# An antibody Fv against a PLP-dependent transferase

The target is a PLP-dependent transferase from Atopobiaceae, possibly just one domain of the enzyme. The site centers on the end of a helix and the loop leaving it, with further loops and a second helix around the edge.

Target sequence: MADARYGSGLVPGGAGAGPLPSLEALGALSREMGSERWRLCSDVAQVVASYLACHPRVARVRYPGLREDALYGRASCELVGGFGPIVCYEDAATGEWHTLDLTDETDARAVIARLG

Starting Fv: VH: EVQLVESGPALVKPTQTLTLTCSFSGFSLSDSPGAISWIRQPPGKALEWLALIQTNLDIGYITYSSSLKTRLTISKDTSKSQVVLTMTNMDPVDTATYYCARSLAYQGNDDKAFNLWGRGTLVTVSS VL: QPVLTQPPSASGTPGQRVTISCSGSSSNIGRRAVSWYQQVPGTAPKLLIYGNSNRPSGVPDRFSGSKSATSASLAISGLQSEDEADYYCAAWDVSPDPSSVFGGGTKLTVL

The two are predicted to dock like this:
Amino acid sequence: MADARYGSGLVPGGAGAGPLPSLEALGALSREMGSERWRLCSDVAQVVASYLACHPRVARVRYPGLREDALYGRASCELVGGFGPIVCYEDAATGEWHTLDLTDETDARAVIARLG
Amino acid sequence: EVQLVESGPALVKPTQTLTLTCSFSGFSLSDSPGAISWIRQPPGKALEWLALIQTNLDIGYITYSSSLKTRLTISKDTSKSQVVLTMTNMDPVDTATYYCARSLAYQGNDDKAFNLWGRGTLVTVSS
Amino acid sequence: QPVLTQPPSASGTPGQRVTISCSGSSSNIGRRAVSWYQQVPGTAPKLLIYGNSNRPSGVPDRFSGSKSATSASLAISGLQSEDEADYYCAAWDVSPDPSSVFGGGTKLTVL
């Protein structure tokens, strides 16, 4: 897939997409983590997702905090204090999906430097 | 309204360095992630992509055309809303209209298409 | 030497349907979405199609795009005299350093 391949500007179905947690799982993680840690890792993840979204080596990015993601509308209503630490992206050359768990990351610059 | 305007010299002598500026204007309250590319077109010929810089983050990804990368430098000054391209050792074959163009990422497609173009600036390289 | 191959010219009469092909490879059109640009002589290119088949706001629905394997096609139905222009396909290439690649362009003449 790729989608029923692509609806007009909507995220195509999730086949081939990386494994974002459900909003229910993200909500549970937020409650477990507490509001301060959740906000910090969410801020890092937001920057990292935005970096990957424009990267020519990256075909697609999944993160609920990107306005273009199919989950954005629901996530904006259902999550509090941020969109969480999980970012998924597809390598354009190989088609492989990667999952970044940024739970313990406090410095988006360091993460971006490792990603290249 | 969002607008891109190229500026730079109309005439450059061979071996000189070309510096082009792309000025971004307009108020954006909700931009998606974006990048600026430089693309050139010799008179009567096809478009050729030169370089890209991501503009929505301070630490922006940069990439260059592989055949020209030793001659190109792209940079940005976000406080001035400008992107700058420098191309060294100009030659008459580099005569072209130079465009800056913006791309935005869209979910669900690799949609780094160039959705906004400047009007272009003609650079002539002549002895 | 453009990386993507287009016919250098195409023609049609008003009201007809014209298609313009774009041939690439597994490293560009085979992996990445195709965009199309219209360039009226003396002006900057304008985005006509993105994501293989999507039209930006303001582009008439008589323009359509499609992709199969490593090739893409732009179709213009109900051809009008103002469609006389150059048309370029483009895609990103996934080579070791990514680059955007264009076709050589197709000059469309409306007879």

Structures and outcomes here come from structure prediction, so every effect on binding is at best a plausible estimate, and none is measured. Numbering runs sequentially along each chain. Antibody residues carry VH or VL, and unmarked residues belong to the target. Each step modifies the incumbent, the best design so far, and is compared with it.

## The helix end and the loop around P56

Step 1 combines VH Y61R, VH K112T and VL P98I, and is computed to be strongly unfavorable. In the starting design, the ring of VH Y61 in CDR-H2 lies against Y51, H55 and P56. VH K112 in CDR-H3 reaches past C54 to hydrogen-bond with the V58 backbone, and VL P98 in CDR-L3 rests on P56 and R57. The variant has no reliable placement on the target. Threonine is probably too short to replace the lysine, but any of the replacements could be responsible.

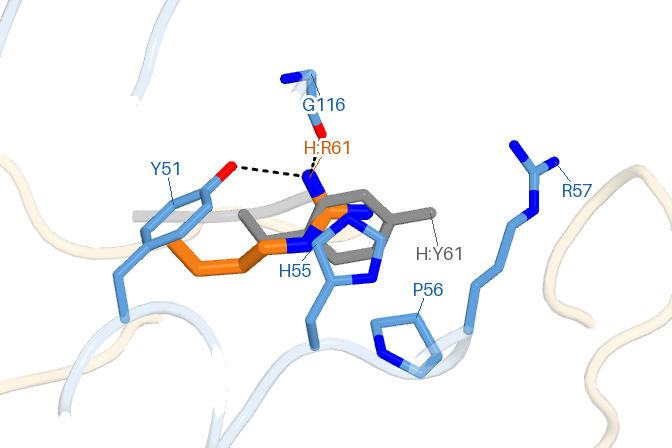
VH Y61R near Y51, H55, P56, R57 and G116, with the old side chain in gray, the new one in orange and target residues in blue. Only one of the repeated predictions is pictured each time, with dashes for its possible hydrogen bonds; a bond that most other predictions lack is treated as absent in the text.

In step 2, VH G34S, VH N56V, VH L57F and VL R32K are also computed to be highly unfavorable. VH G34 and VH N56 only graze the helix, whereas VH L57 sits against S50 and Y51. VL R32 in CDR-L1 bonds to the P56 backbone and touches A92. Larger or branched side chains might crowd the helix, although the new pose is too uncertain to tell.

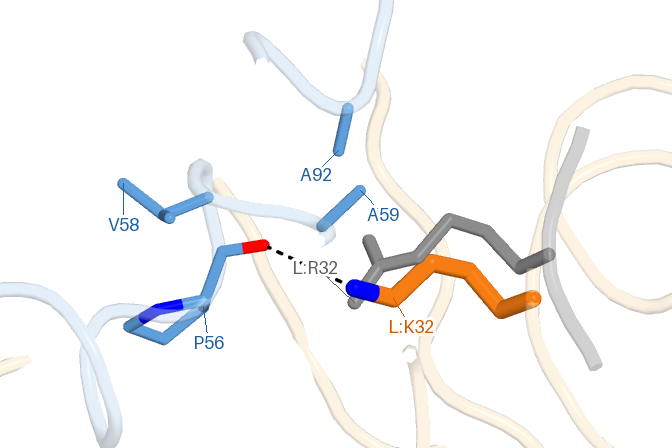
VL R32K beside P56, V58, A59 and A92.

Step 3 makes VH S103M, VH Q107D, VH N109Q and VL R32K, and the computed effect is favorable. Methionine gives CDR-H3 a nonpolar contact with C54 that serine lacked. VH D107 lies against L66 and E68, giving up the glutamine's bonds to the D69 and A70 backbone, while VH Q109 still only brushes A59. VL K32 bonds to the backbone of both P56 and V58, so this replacement alone is unlikely to explain step 2. Covering C54 may help, though its share cannot be separated. This variant becomes the incumbent.

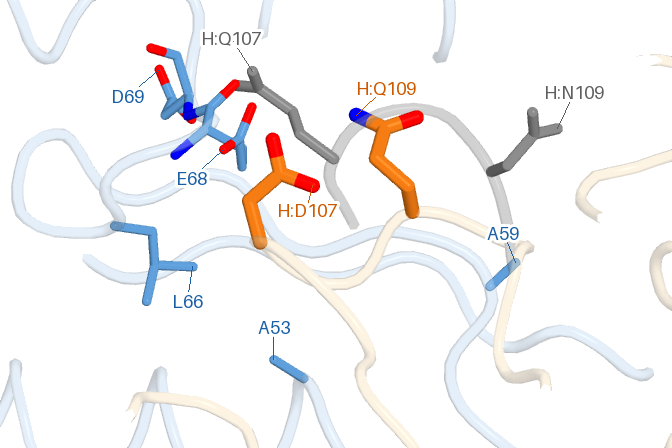
VH Q107D and VH N109Q near A53, A59, L66, E68 and D69, with the old binder laid onto the new pose.

## CDR-H2 and its neighbors along the helix

Step 4, with VH Q54Y, VH Y106K, VH D110W and VL P98A, is computed to be very unfavorable. The incumbent's VH Q54 bonds to the S50 backbone while lying against C54, a fit that a rigid ring may not reproduce. Alanine also offers P56 and R57 less surface than proline does. VH Y106 and VH D110 only skim E68 and A59. No dependable pose emerges to distinguish these effects.

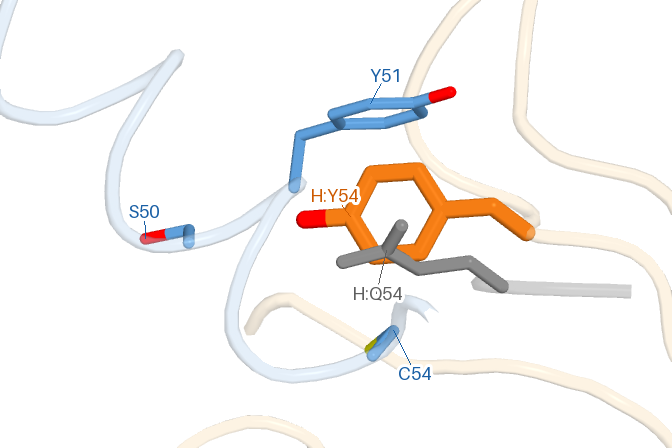
VH Q54Y next to S50, Y51 and C54.

For step 5, VH L57I, VH I59V, VH G60N and VL S95T are computed to be sharply unfavorable. VH I57 keeps the leucine's contacts with V47, S50 and Y51, and VH V59 touches I112 as well as R109. VH N60 loses the glycine's faint contact with Y51, and VL T95 remains barely in reach of R57, whose hydrogen bond with the VL V94 backbone disappears. These modest shifts do not explain so large a drop.

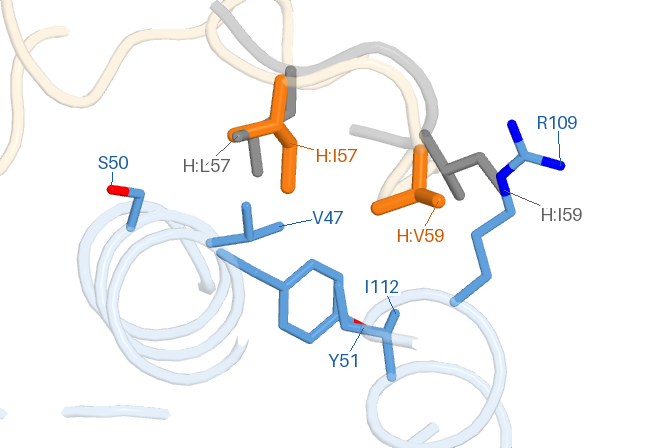
VH L57I and VH I59V among V47, S50, Y51, R109 and I112.

Step 6 introduces VH L52F, VH I59L and VL W92T, a set computed to be strongly unfavorable. VH L52 has no consistent target contact, VH I59 leans on R109, and VL W92 covers P56. Aromatic rings pack well against proline, so the small threonine plausibly costs useful surface, but the model cannot place this variant with confidence.

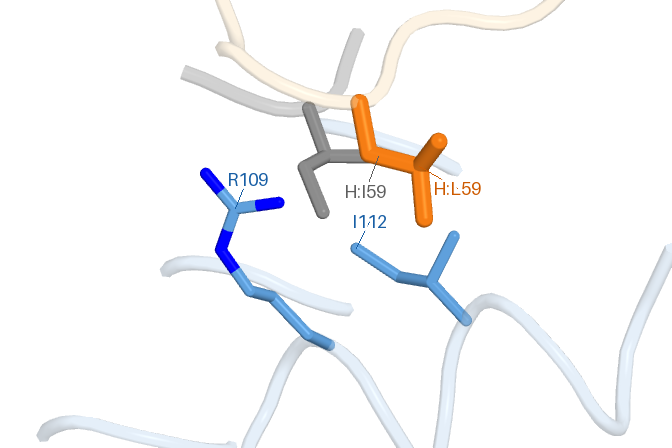
VH I59L beside R109 and I112.

Step 7 pairs VH Q54Y with VH I59L and is computed to be highly unfavorable. Tyrosine lies against Y51 and C54 but lacks the glutamine's bond to S50, and leucine hardly reaches R109. VH L57 also loses S50, and VL K32 loses its bond to P56, despite new VL contacts at A92. Added aromatic surface seems a poor trade for the hydrogen bond, though the leucine may share the cost.

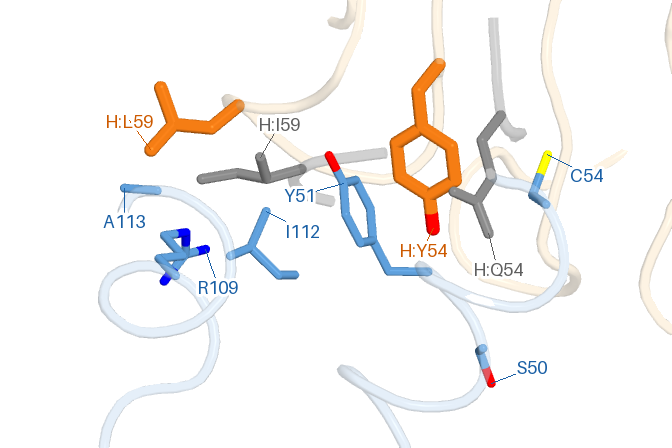
VH Q54Y and VH I59L with S50, Y51, C54, R109, I112 and A113.

The replacements of step 8, VH Y61T, VH G108N and VH D110W, are computed to be very unfavorable. Threonine retains H55 and P56 and bonds to the Y51 backbone. Tryptophan reaches R60, and the asparagine grazes E68 where glycine lay near A59, R60 and V61. The pose shifts, however, and VH K112 loses C54, P56 and its bond to V58. The new contacts apparently fail to compensate for that loss.

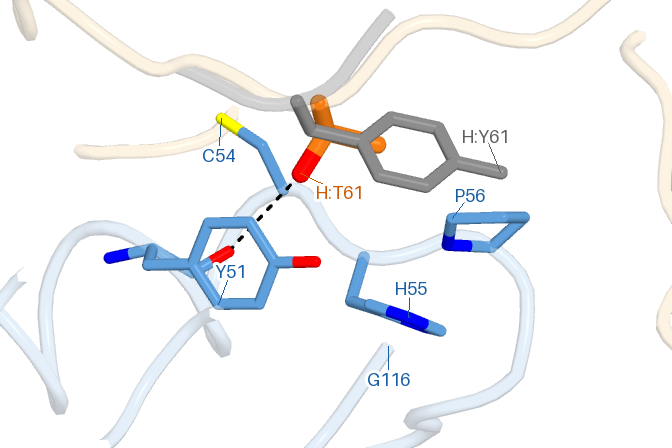
VH Y61T near Y51, C54, H55, P56 and G116.

## The rim, from E68 to G116

Step 9 applies VH G34T and VH Y106G, which together are computed to be favorable. Neither new residue does much directly: threonine just reaches C54, and glycine skims A53 and E68, the latter much as tyrosine did. The gains appear in CDR-H1, where VH S32 now bonds to E68 and VH P33 settles against S50 and L66. Removing the ring may let this loop approach, or the threonine may reposition it. Both replacements enter the incumbent.

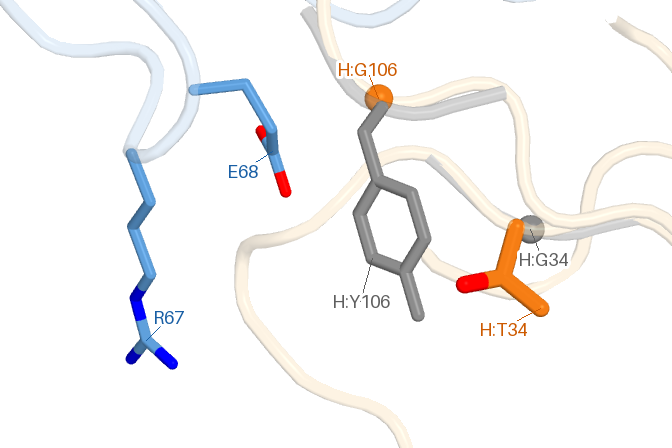
VH Y106G and VH G34T, shown with R67 and E68.

In step 10, VH Y61K, VH D110K and VL K32R give a favorable computed result and are carried forward. VH K61 keeps the tyrosine's contacts with Y51, H55 and P56, drops C54, and bonds to the backbone of G116, the last residue of the modelled chain. Lysine suits such a spot, with a nonpolar stem for packing and an amine at its tip. Arginine could do likewise, but step 1 tests it only alongside other changes. VH K110 gives up the aspartate's contact with A59. The restored VL R32 keeps the P56 bond and trades the V58 bond for contact with A92.

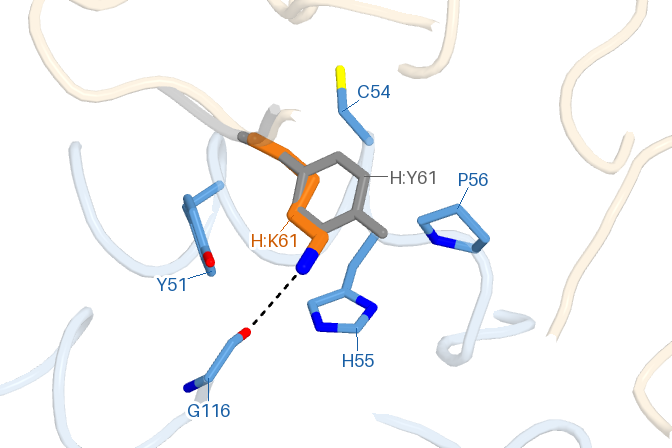
VH Y61K beside Y51, C54, H55, P56 and G116.

Step 11 brings VH T34N, VH G108Y and VL P98K, and is computed to be sharply unfavorable. Asparagine grazes C54 just as threonine does, and the tyrosine finds no lasting partner where glycine lay near A59 and R60. Lysine abandons the proline's contacts with P56 and R57, perhaps repelled by that arginine. The bond from VH S32 to E68 is lost too.

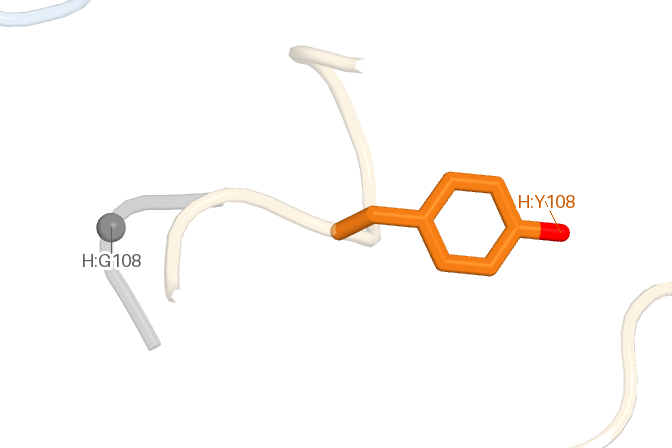
VH G108Y, with the old binder laid onto the new pose and no target residue close enough to draw.

## The helix face around S50

With VH L52G, VH L57T and VH G106E, step 12 is computed to be strongly unfavorable. Threonine offers less nonpolar surface to V47, S50 and Y51 than leucine, and glutamate would put a like charge near E68. Glycine removes a side chain that lightly touches C54 and P56 and may support CDR-H2. These remain conjectures, since no trustworthy pose results.

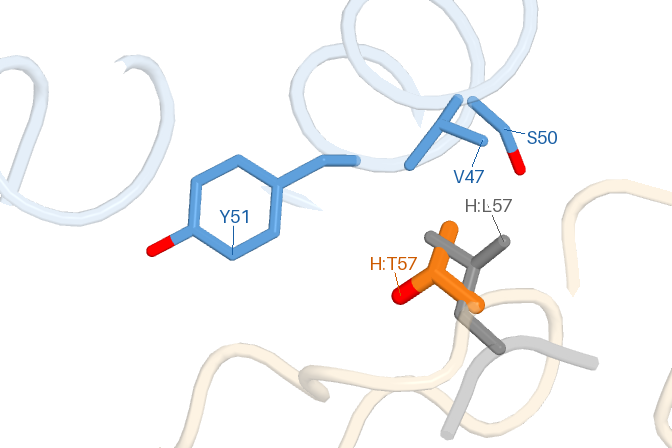
VH L57T against V47, S50 and Y51, with the variant laid onto the earlier design's pose.

Step 13 consists of VH Q54L, VH G60T, VH G106Y and VL R32F, and its computed effect is highly unfavorable. Leucine touches Y51 and C54 but cannot replace the glutamine's bonds to the S50 side chain and backbone. Phenylalanine lies on A59 and A92 without the arginine's bond to P56, although VL W92 gains one. VH T60 loses touch with Y51. With VH Y106 back near E68, VH S32 and VH P33 release E68 and L66, consistent with the ring obstructing CDR-H1.

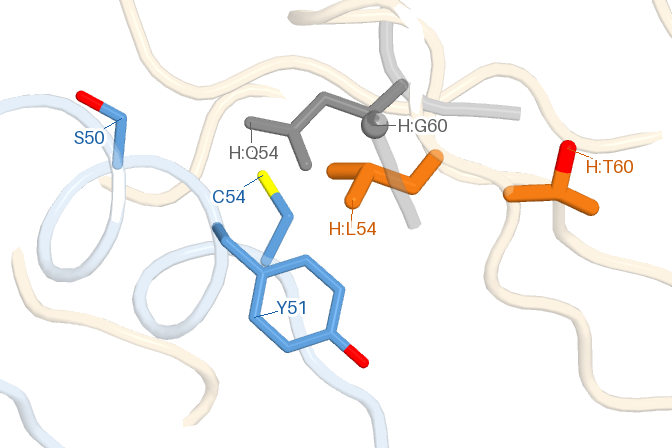
VH Q54L and VH G60T near S50, Y51 and C54.

Step 14 tries VH L57Y, VH G106H, VH K112V and VL R32I, and is computed to be very unfavorable. Valine and isoleucine lack the side-chain donors that reach the V58 and P56 backbone. Rings also replace the leucine on the helix and the glycine near E68. The variant cannot be placed reliably, leaving the cause open.

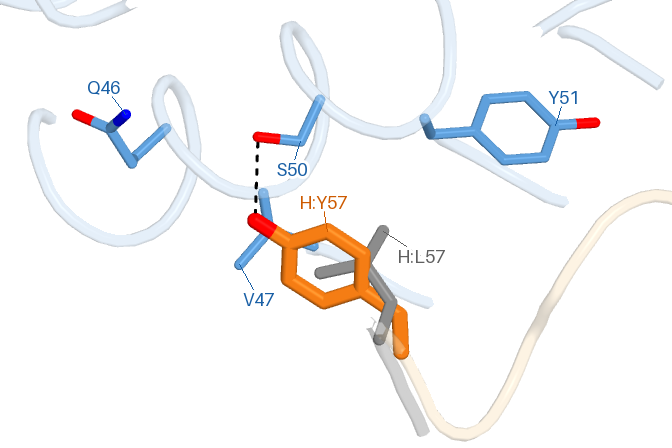
VH L57Y beside Q46, V47, S50 and Y51.

In step 15, VH N56L and VH D111Y are computed to be strongly unfavorable. Leucine merely touches S50 where asparagine hydrogen-bonds to it, and tyrosine loses the aspartate's slight contact with A59. VH Q54 switches from S50 to the Y51 backbone, and VH L57 also leaves S50. A new salt bridge from VH D58 to R109 does not appear to offset this disrupted polar network.

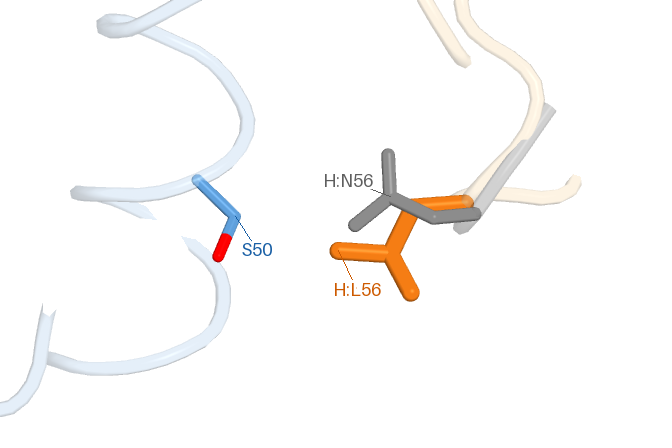
VH N56L next to S50.

## What this target wants

The best design is the incumbent from step 10, computed to be far more favorable than the start and modelled with a confident interface. It carries VH G34T, VH Y61K, VH S103M, VH Y106G, VH Q107D, VH N109Q and VH D110K, with VL back at its starting sequence.

Final Fv: VH: EVQLVESGPALVKPTQTLTLTCSFSGFSLSDSPTAISWIRQPPGKALEWLALIQTNLDIGKITYSSSLKTRLTISKDTSKSQVVLTMTNMDPVDTATYYCARMLAGDGQKDKAFNLWGRGTLVTVSS VL: QPVLTQPPSASGTPGQRVTISCSGSSSNIGRRAVSWYQQVPGTAPKLLIYGNSNRPSGVPDRFSGSKSATSASLAISGLQSEDEADYYCAAWDVSPDPSSVFGGGTKLTVL

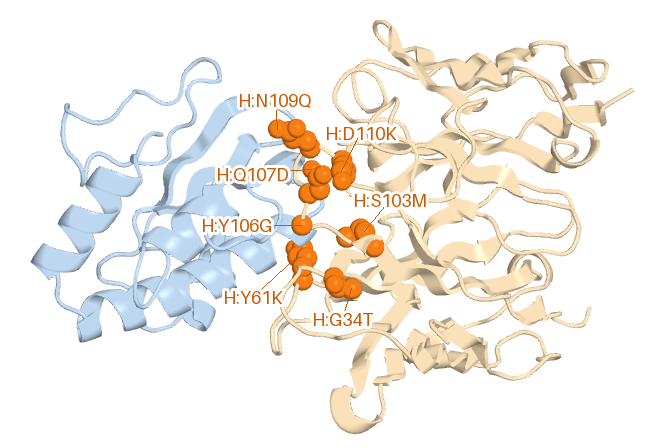
The whole final complex, with the target in pale blue, the binder in pale orange and side chains that differ from the start as orange spheres.

The predictions favor polar partners for S50, supplied by VH Q54 and VH N56, flanked by aliphatic packing from VH L57 on the helix and VH I59 on R109. VH M103 and VH A105 cover C54, while VL W92 and VL P98 enclose P56. Long basic side chains suit the exposed target backbone: VH K112 at V58, VL R32 or VL K32 at P56, and VH K61 at G116. At the rim, VH G106 appears to leave room for VH S32 to reach E68, and VH D31 forms a salt bridge with R67.

The predictions argue against nonpolar replacements for these hydrogen-bonding residues, reshaping VH L57 or VH I59, losing VL P98, and enlarging VH G60, VH G106 or VH G108. Because every step changes several residues at once, these preferences are inferences from combinations.